A phenylalanine on a strand stands out in an otherwise mostly helical, lysine-rich site on the DUF5776 domain-containing protein of Levilactobacillus brevis. The binder is an antibody Fv. All structures and binding effects described here come from computational prediction, not laboratory measurement.

Target sequence: MSLTSSSQTFSTSSSTTKATTQKTNEQNVKQQLIKSLTKLGSVSFDTQSKTYTLTVTNQSLKKTIAALNQDPSQAKAAKWPKFTNNFAKTSQSLKQALGRGYTFVIRVGHQSPVLVYKDGFVTKNKFES

Starting binder: VH: EVQLLESGGGLVQPGGSLRLSCAASGFTFDGFWASWVRQAPGKGLEWVSAINTILNVTYYADSVKGRFTISRDNSKNTLYLQMNSLRAEDTAVYYCAKEDYVDEYWGQGTLVTVSS VL: DIQMTQSPSSLSASVGDRVTITCRASQSIGNLLNWYQQKPGKAPKLLIYAADSLESGVPSRFSGSGSGTDFTLTISSLQPEDFATYYCQQEYNADKLTFGQGTKVEIK

Structure prediction before any mutation:
Amino acid sequence: MSLTSSSQTFSTSSSTTKATTQKTNEQNVKQQLIKSLTKLGSVSFDTQSKTYTLTVTNQSLKKTIAALNQDPSQAKAAKWPKFTNNFAKTSQSLKQALGRGYTFVIRVGHQSPVLVYKDGFVTKNKFES
Amino acid sequence: EVQLLESGGGLVQPGGSLRLSCAASGFTFDGFWASWVRQAPGKGLEWVSAINTILNVTYYADSVKGRFTISRDNSKNTLYLQMNSLRAEDTAVYYCAKEDYVDEYWGQGTLVTVSS
Amino acid sequence: DIQMTQSPSSLSASVGDRVTITCRASQSIGNLLNWYQQKPGKAPKLLIYAADSLESGVPSRFSGSGSGTDFTLTISSLQPEDFATYYCQQEYNADKLTFGQGTKVEIK
Repeated sequence: MSLTSSSQTFSTSSSTTKATTQKTNEQNVKQQLIKSLTKLGSVSFDTQSKTYTLTVTNQSLKKTIAALNQDPSQAKAAKWPKFTNNFAKTSQSLKQALGRGYTFVIRVGHQSPVLVYKDGFVTKNKFES
Repeated sequence: EVQLLESGGGLVQPGGSLRLSCAASGFTFDGFWASWVRQAPGKGLEWVSAINTILNVTYYADSVKGRFTISRDNSKNTLYLQMNSLRAEDTAVYYCAKEDYVDEYWGQGTLVTVSS
Repeated sequence: DIQMTQSPSSLSASVGDRVTITCRASQSIGNLLNWYQQKPGKAPKLLIYAADSLESGVPSRFSGSGSGTDFTLTISSLQPEDFATYYCQQEYNADKLTFGQGTKVEIK
């Protein structure tokens, strides 16, 4: 398994608990997502629900989602399946980095999510069944 | 204009090393996925390695795991494949592929020949 | 590992023919199946993603169908520029992305 953290070698000083290491990994993943997705939106993480949320700020993507809200039959023309598959692969990488149980959500503003992923799979896709 | 350009191929003896580079330009988003795909002369496509560019998680085909390392230099917008302990069966044209948002791009390929 | 098996490995056809190529996955992959075209000396070109969605700029004579384990690429009326090798590829398992062995389409 490759982690997103640097390839630094650490001496195993005394005991870091799994919970402490996992909390560090969750924050590292959060910072990586913030950095990598900055052109698409802002990223938040809720520790209780184990949910990373991309809140879209990119105007082109917001316009696309608004158009699909009006006419979902345009999803293929807008390359929505390619977009959703790319984030499915990203959710698989999230599972690789953190293990099971983490959710990745995509939304515009405070609206209900357009996409939800868990453990590498789409669990909600507003513009496809 | 989006472009991918591989370099670093050549002739190398078995057991030797090469580093392939894939220089990317014109991308508006660093993408979701970048990969190396190879094709032995007269043969089909074989996936070699990939990196999820959102999380920097790396993946390797069993045939290269432990010998090849995929990496990136974001400051140079370049993808690398470090190939160690090369074998005759690694002889192939090596392609890089990268996604910009939802569009997929491929380089022209670079030939690696492993022969004594 | 998810094995991808294409049929046939090669075929000969004339301009105007309807051509059908199949791809079978060793386990269900949902709709996470791409089709690529490759001409000699060139990089592969994505034709179809998500089993049935045409990539931009790909002529409408190309179509894809299937889900689960059985997938089909169809060229409704073969054109001279369509003589190439075609590959399916699964992206269900990000851990190991695998290609079919290819189908060479030759002029009859």

Binder residues carry H: for the heavy chain or L: for the light chain, and unprefixed residues belong to the target. Numbering is sequential along each chain. Each mutant is made from the parent, the best design so far.

In the starting design, H:Phe29 touches Leu40, H:Leu55 lies against Leu33, Ser93 and Leu94, and H:Val102 meets Lys79, Lys82 and Phe83. Is predicted binding weaker or stronger with H:F29Q+H:L55A+H:V102Q?

Far weaker, so the parent stays. The mutant cannot be placed reliably on the target. Losing so much hydrophobic surface is a plausible cause, though no single mutation can be blamed.

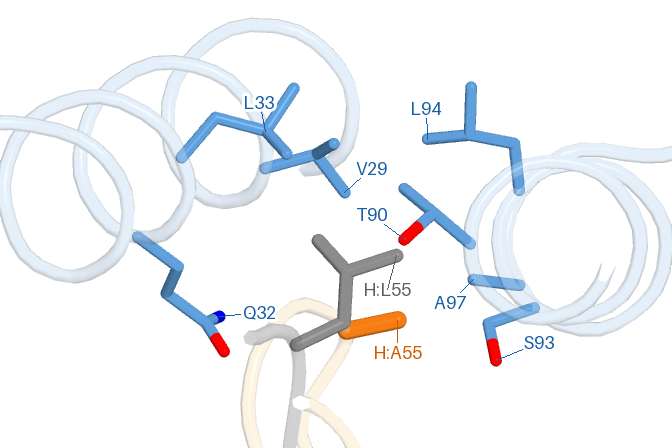
H:L55A near Leu33, Ser93 and Leu94, with the old side chain gray, the new one orange and target residues blue. Only one of the repeated predictions is pictured each time, with dashes for its possible hydrogen bonds; only those that persist from model to model count as bonds in the text.

H:Asn52, in CDR-H2, hydrogen-bonds to Thr90 and rests against Ser93. Say we introduce H:N52D: gain, loss or no real change in modelled binding?

A gain, and this mutant becomes the parent. H:Asp52 stays against Ser93 and hydrogen-bonds to it instead of Thr90. H:Tyr59 adds contact with Gln92 and a bond to the Ser93 backbone, although some contacts disappear, including the H:Glu99 salt bridge to Lys82. A carboxylate probably suits a serine hydroxyl in these positively charged surroundings.

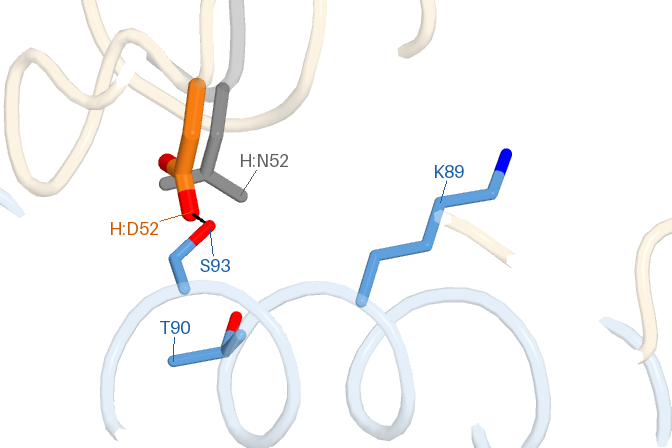
H:N52D beside Lys89, Thr90 and Ser93.

The framework residue L:Tyr49 leans on Pro81 and Lys82. True or false: with L:Y49Q, the binder is predicted to bind less well than the parent?

True, so the tyrosine stays. L:Gln49 still reaches Lys82 but loses Pro81. A flexible amide is probably a poor substitute for a broad ring lying against proline.

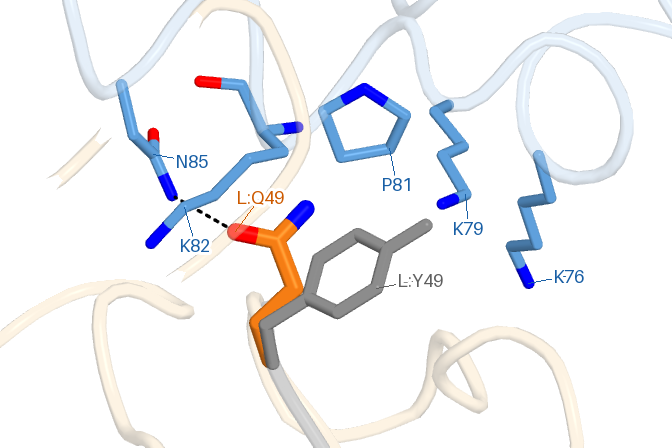
L:Y49Q near Pro81 and Lys82.

H:Tyr59, in CDR-H2, touches Gln92 and Gln96 and hydrogen-bonds to the side chain and backbone of Ser93. Is H:Y59Q harmful or helpful to the modelled complex?

Very harmful, and it is dropped. H:Gln59 bonds to Gln96 but gives up the tyrosine's packing and its hold on Ser93. New light-chain contacts with Lys89 and Gln92 apparently cannot replace the ring and its hydroxyl.

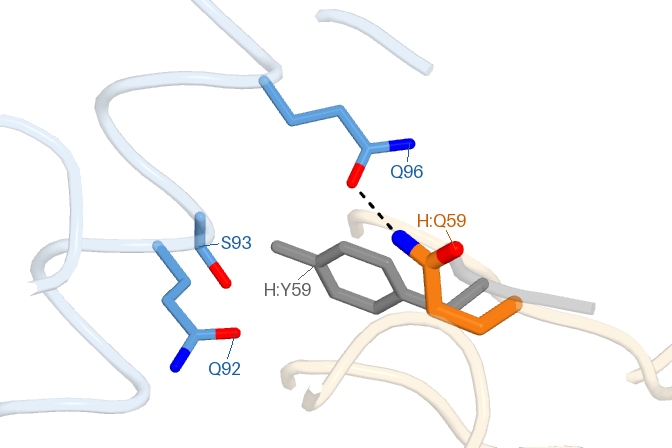
H:Y59Q beside Gln92, Ser93 and Gln96.

L:Y49H puts a different ring in the framework position that touches Pro81 and Lys82. Could you say whether this change is favourable for predicted binding?

It is unfavourable, and the parent is kept. L:His49 touches the same residues, so the contacts alone do not explain the loss. Taken with glutamine, it suggests a preference for tyrosine's larger, more hydrophobic face.

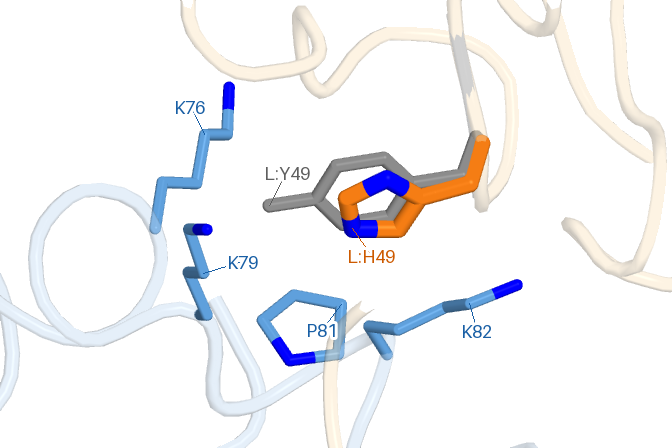
L:Y49H near Lys79, Pro81 and Lys82.

H:Tyr101, in CDR-H3, rests on Leu40 while its backbone bonds to Asn86. Weaker or stronger in the prediction: the binder with H:Y101R?

Neither, and the mutation is not carried forward. H:Arg101 keeps both interactions and also touches Phe83. Its long aliphatic stem may stand in for the ring, while the backbone bond needs no particular side chain.

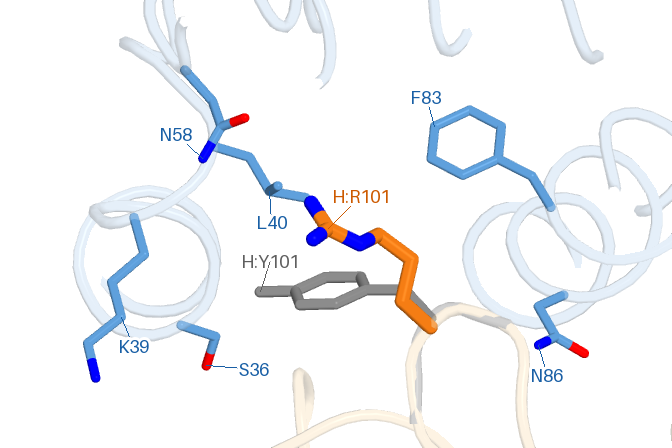
H:Y101R among Leu40, Phe83 and Asn86.

L:Ala94, in CDR-L3, touches Gln92. Say we build in L:A94K: should we expect a gain, a loss or no real change in binding?

A predicted gain, giving a new parent. L:Lys94 runs along Ala88, Lys89 and Gln92 and bonds to the Gly120 backbone, while H:Tyr59 loses its bond to the Ser93 backbone. The long side chain probably supplies enough packing and reach to offset adding positive charge near Lys89.

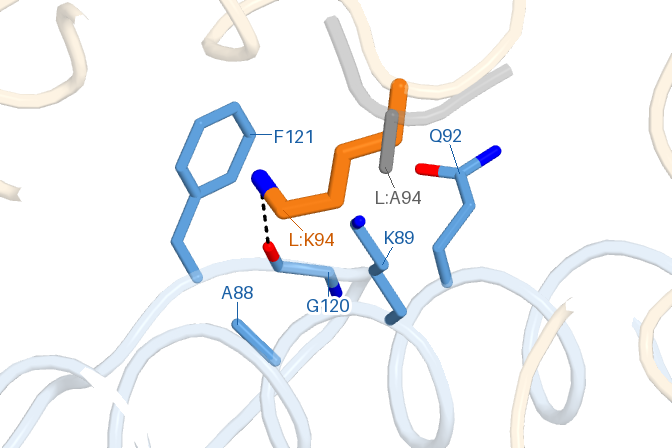
L:A94K with Ala88, Lys89, Gln92 and Gly120.

H:Trp33, in CDR-H1, lies against Lys89 and Gln92. Does H:W33D harm or help the computed complex?

It harms it, so tryptophan remains. H:Asp33 still touches Lys89 and forms a salt bridge with it, but loses Gln92. Among other shifts, L:Lys94 releases Gly120. The added charge pair seems worth less than the indole's broad surface, perhaps because Lys89 already has acidic partners.

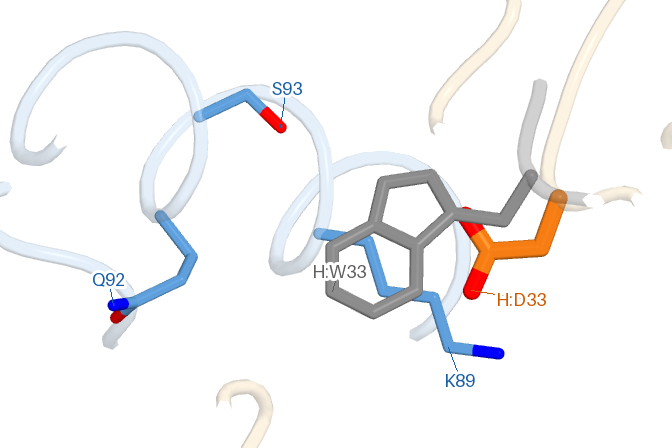
H:W33D beside Lys89, Gln92 and Ser93.

H:Tyr101 contacts Leu40 and Asn86, L:Tyr49 covers Pro81 and Lys82, and L:Asp52 in CDR-L2 forms a salt bridge with Lys76. True or false: H:Y101W+L:Y49D+L:D52W lowers predicted binding?

True, by a wide margin, and none is kept. H:Trp101 adds Phe83 and Phe87 to its contacts, but L:Asp49 loses Pro81, and L:Trp52 touches Lys76 without pairing charges. Earlier results make the loss of L:Tyr49 a suspect, although these mutations cannot be judged separately.

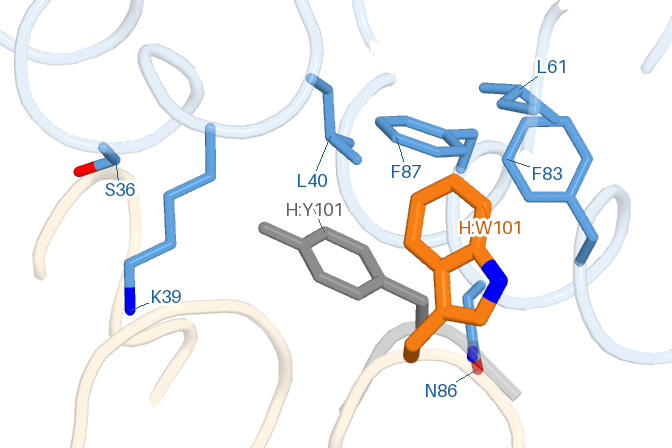
H:Y101W among Leu40, Phe83, Asn86 and Phe87.

H:Asp52 bonds to Ser93, L:Asp52 pairs with Lys76, and L:Tyr92 in CDR-L3 meets Phe121, the strand phenylalanine. Is H:D52N+L:D52R+L:Y92V harmful or helpful to the predicted complex?

Very harmful, and the parent stands. No dependable bound arrangement emerges, so new contacts are unknown. Undoing the earlier aspartate gain, placing a positive charge near Lys76 and removing an aromatic ring could each contribute.

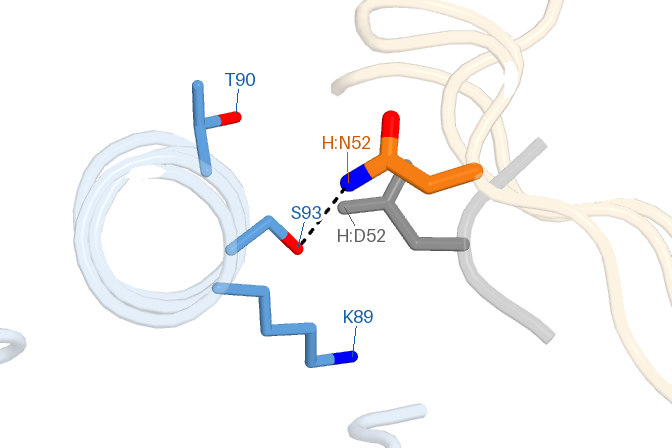
H:D52N near Lys89, Thr90 and Ser93.

H:Tyr59 engages Gln92, Ser93 and Gln96, H:Glu104 in CDR-H3 forms a salt bridge with Lys82, and L:Tyr92 touches Phe121. Would you call H:Y59G+H:E104D+L:Y92F favourable for modelled binding?

No, it is strongly unfavourable and is discarded. H:Gly59 makes no lasting target contact, the shorter H:Asp104 only grazes Lys82, and L:Phe92 retains Phe121. Removing H:Tyr59 is a likely contributor, given the glutamine result, but the lost salt bridge may matter too.

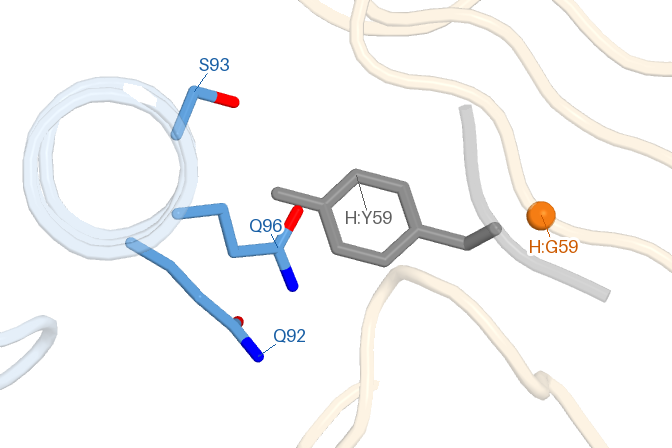
H:Y59G beside Gln92, Ser93 and Gln96.

H:Val102, in CDR-H3, sits against Lys79 and Phe83 in the parent. Is computed binding weaker or stronger with H:V102T?

Neither, so the parent is unchanged. H:Thr102 still touches Lys79 and bonds to it through its own backbone, but loses Phe83. The polar gain and hydrophobic loss may roughly cancel.

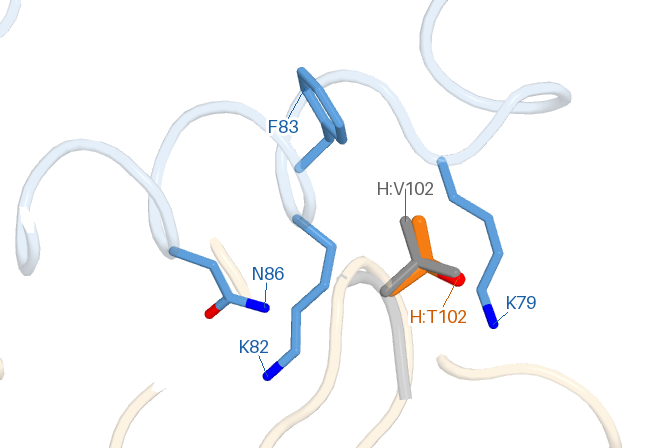
H:V102T near Lys79, Lys82 and Phe83.

H:Phe32 in CDR-H1 touches Asn86 and Phe87, the backbone of H:Asp100 in CDR-H3 bonds to Asn86, and H:Val102 meets Lys79 and Phe83. Say we make H:F32N+H:D100Y+H:V102T: gain, loss or no real change in predicted binding?

A gain, and all three enter the parent. H:Asn32 keeps Asn86 and Phe87, H:Tyr100 bonds to Lys39 instead of Asn86, and H:Thr102 makes its backbone bond to Lys79 while retaining Phe83. H:Trp33 and H:Tyr59 gain bonds to the target backbone, and H:Tyr101 reaches Phe87, though H:Ile54 loses Leu33 and L:Ser56 loses Lys79. A better overall fit may explain the result. H:V102T alone is neutral, so the gain probably needs at least one of the other mutations.

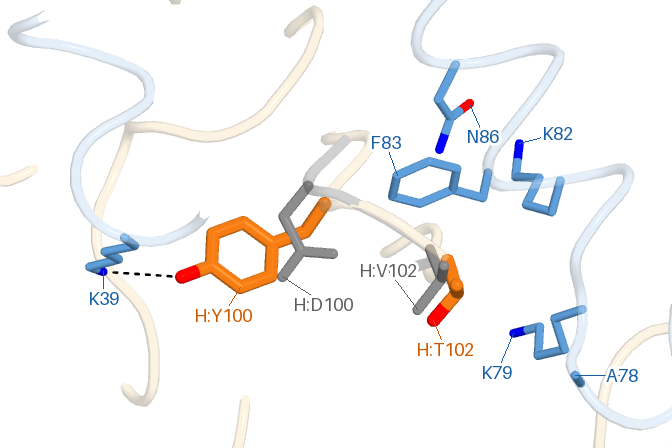
H:V102T+H:D100Y with Lys39, Lys79, Phe83 and Asn86.

In this parent, H:Tyr59 lies along Gln92 and Gln96 and again bonds to both the side chain and backbone of Ser93. True or false: with H:Y59V, the binder is expected to bind less well?

True, and tyrosine is retained. H:Val59 merely brushes Gln96, and H:Trp33 loses Gln92 and its bond to the Lys89 backbone. L:Asp95 gains bonds to Gln92 and Gln96, apparently without compensating. Like glutamine and glycine, valine lacks the ring and hydroxyl that seem to suit this spot.

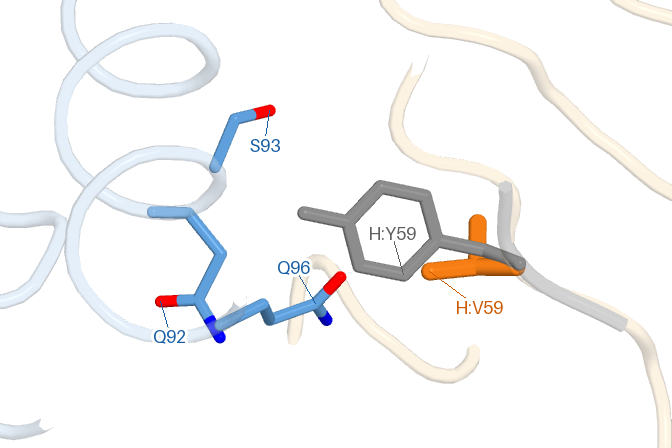
H:Y59V beside Gln92, Ser93 and Gln96.

The best design overall carries H:F32N+H:N52D+H:D100Y+H:V102T+L:A94K. It is predicted to bind far better than the starting design, and its interface is modelled with confidence.

Final binder: VH: EVQLLESGGGLVQPGGSLRLSCAASGFTFDGNWASWVRQAPGKGLEWVSAIDTILNVTYYADSVKGRFTISRDNSKNTLYLQMNSLRAEDTAVYYCAKEYYTDEYWGQGTLVTVSS VL: DIQMTQSPSSLSASVGDRVTITCRASQSIGNLLNWYQQKPGKAPKLLIYAADSLESGVPSRFSGSGSGTDFTLTISSLQPEDFATYYCQQEYNKDKLTFGQGTKVEIK

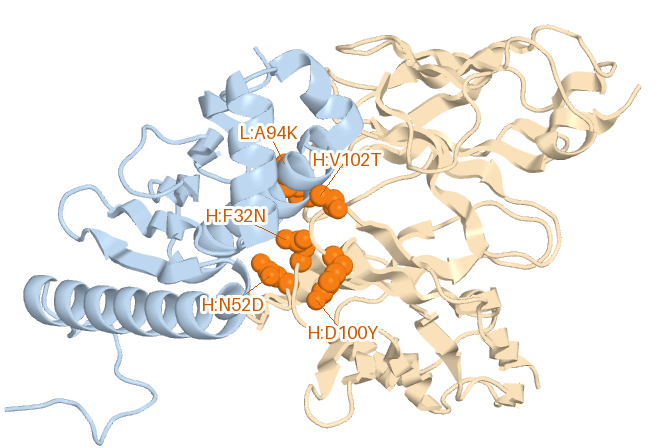
The whole final complex, with the target pale blue, the binder pale orange and side chains that differ from the start as orange spheres.

Against this target, the predictions favour large aromatic side chains at three positions: H:Tyr59 across Gln92, Ser93 and Gln96, H:Trp33 against Lys89 and Gln92, and L:Tyr49 over Pro81 and Lys82. They also favour a short carboxylate, H:Asp52, beside Ser93 and a long hydrogen-bond donor, L:Lys94, reaching Gly120. H:Asn32, H:Tyr100 and H:Thr102 are supported as a set, while arginine for H:Tyr101 and threonine alone for H:Val102 appear merely tolerated.

The best model also pairs target lysines with acids: Lys39 with H:Asp30, Lys76 with L:Asp52, Lys79 with H:Asp103 and L:Glu55, Lys82 with H:Glu104, and Lys89 with H:Glu99 and L:Glu91. H:Ile54 and H:Leu55 cover the patch formed by Leu33, Leu37 and Leu94, and L:Tyr92 meets Phe121, though none of these is tested alone. The predictions argue against stripping several hydrophobic contacts at once and, most clearly, against trading the three key aromatics for smaller residues, even when the replacement offers a new hydrogen bond or salt bridge.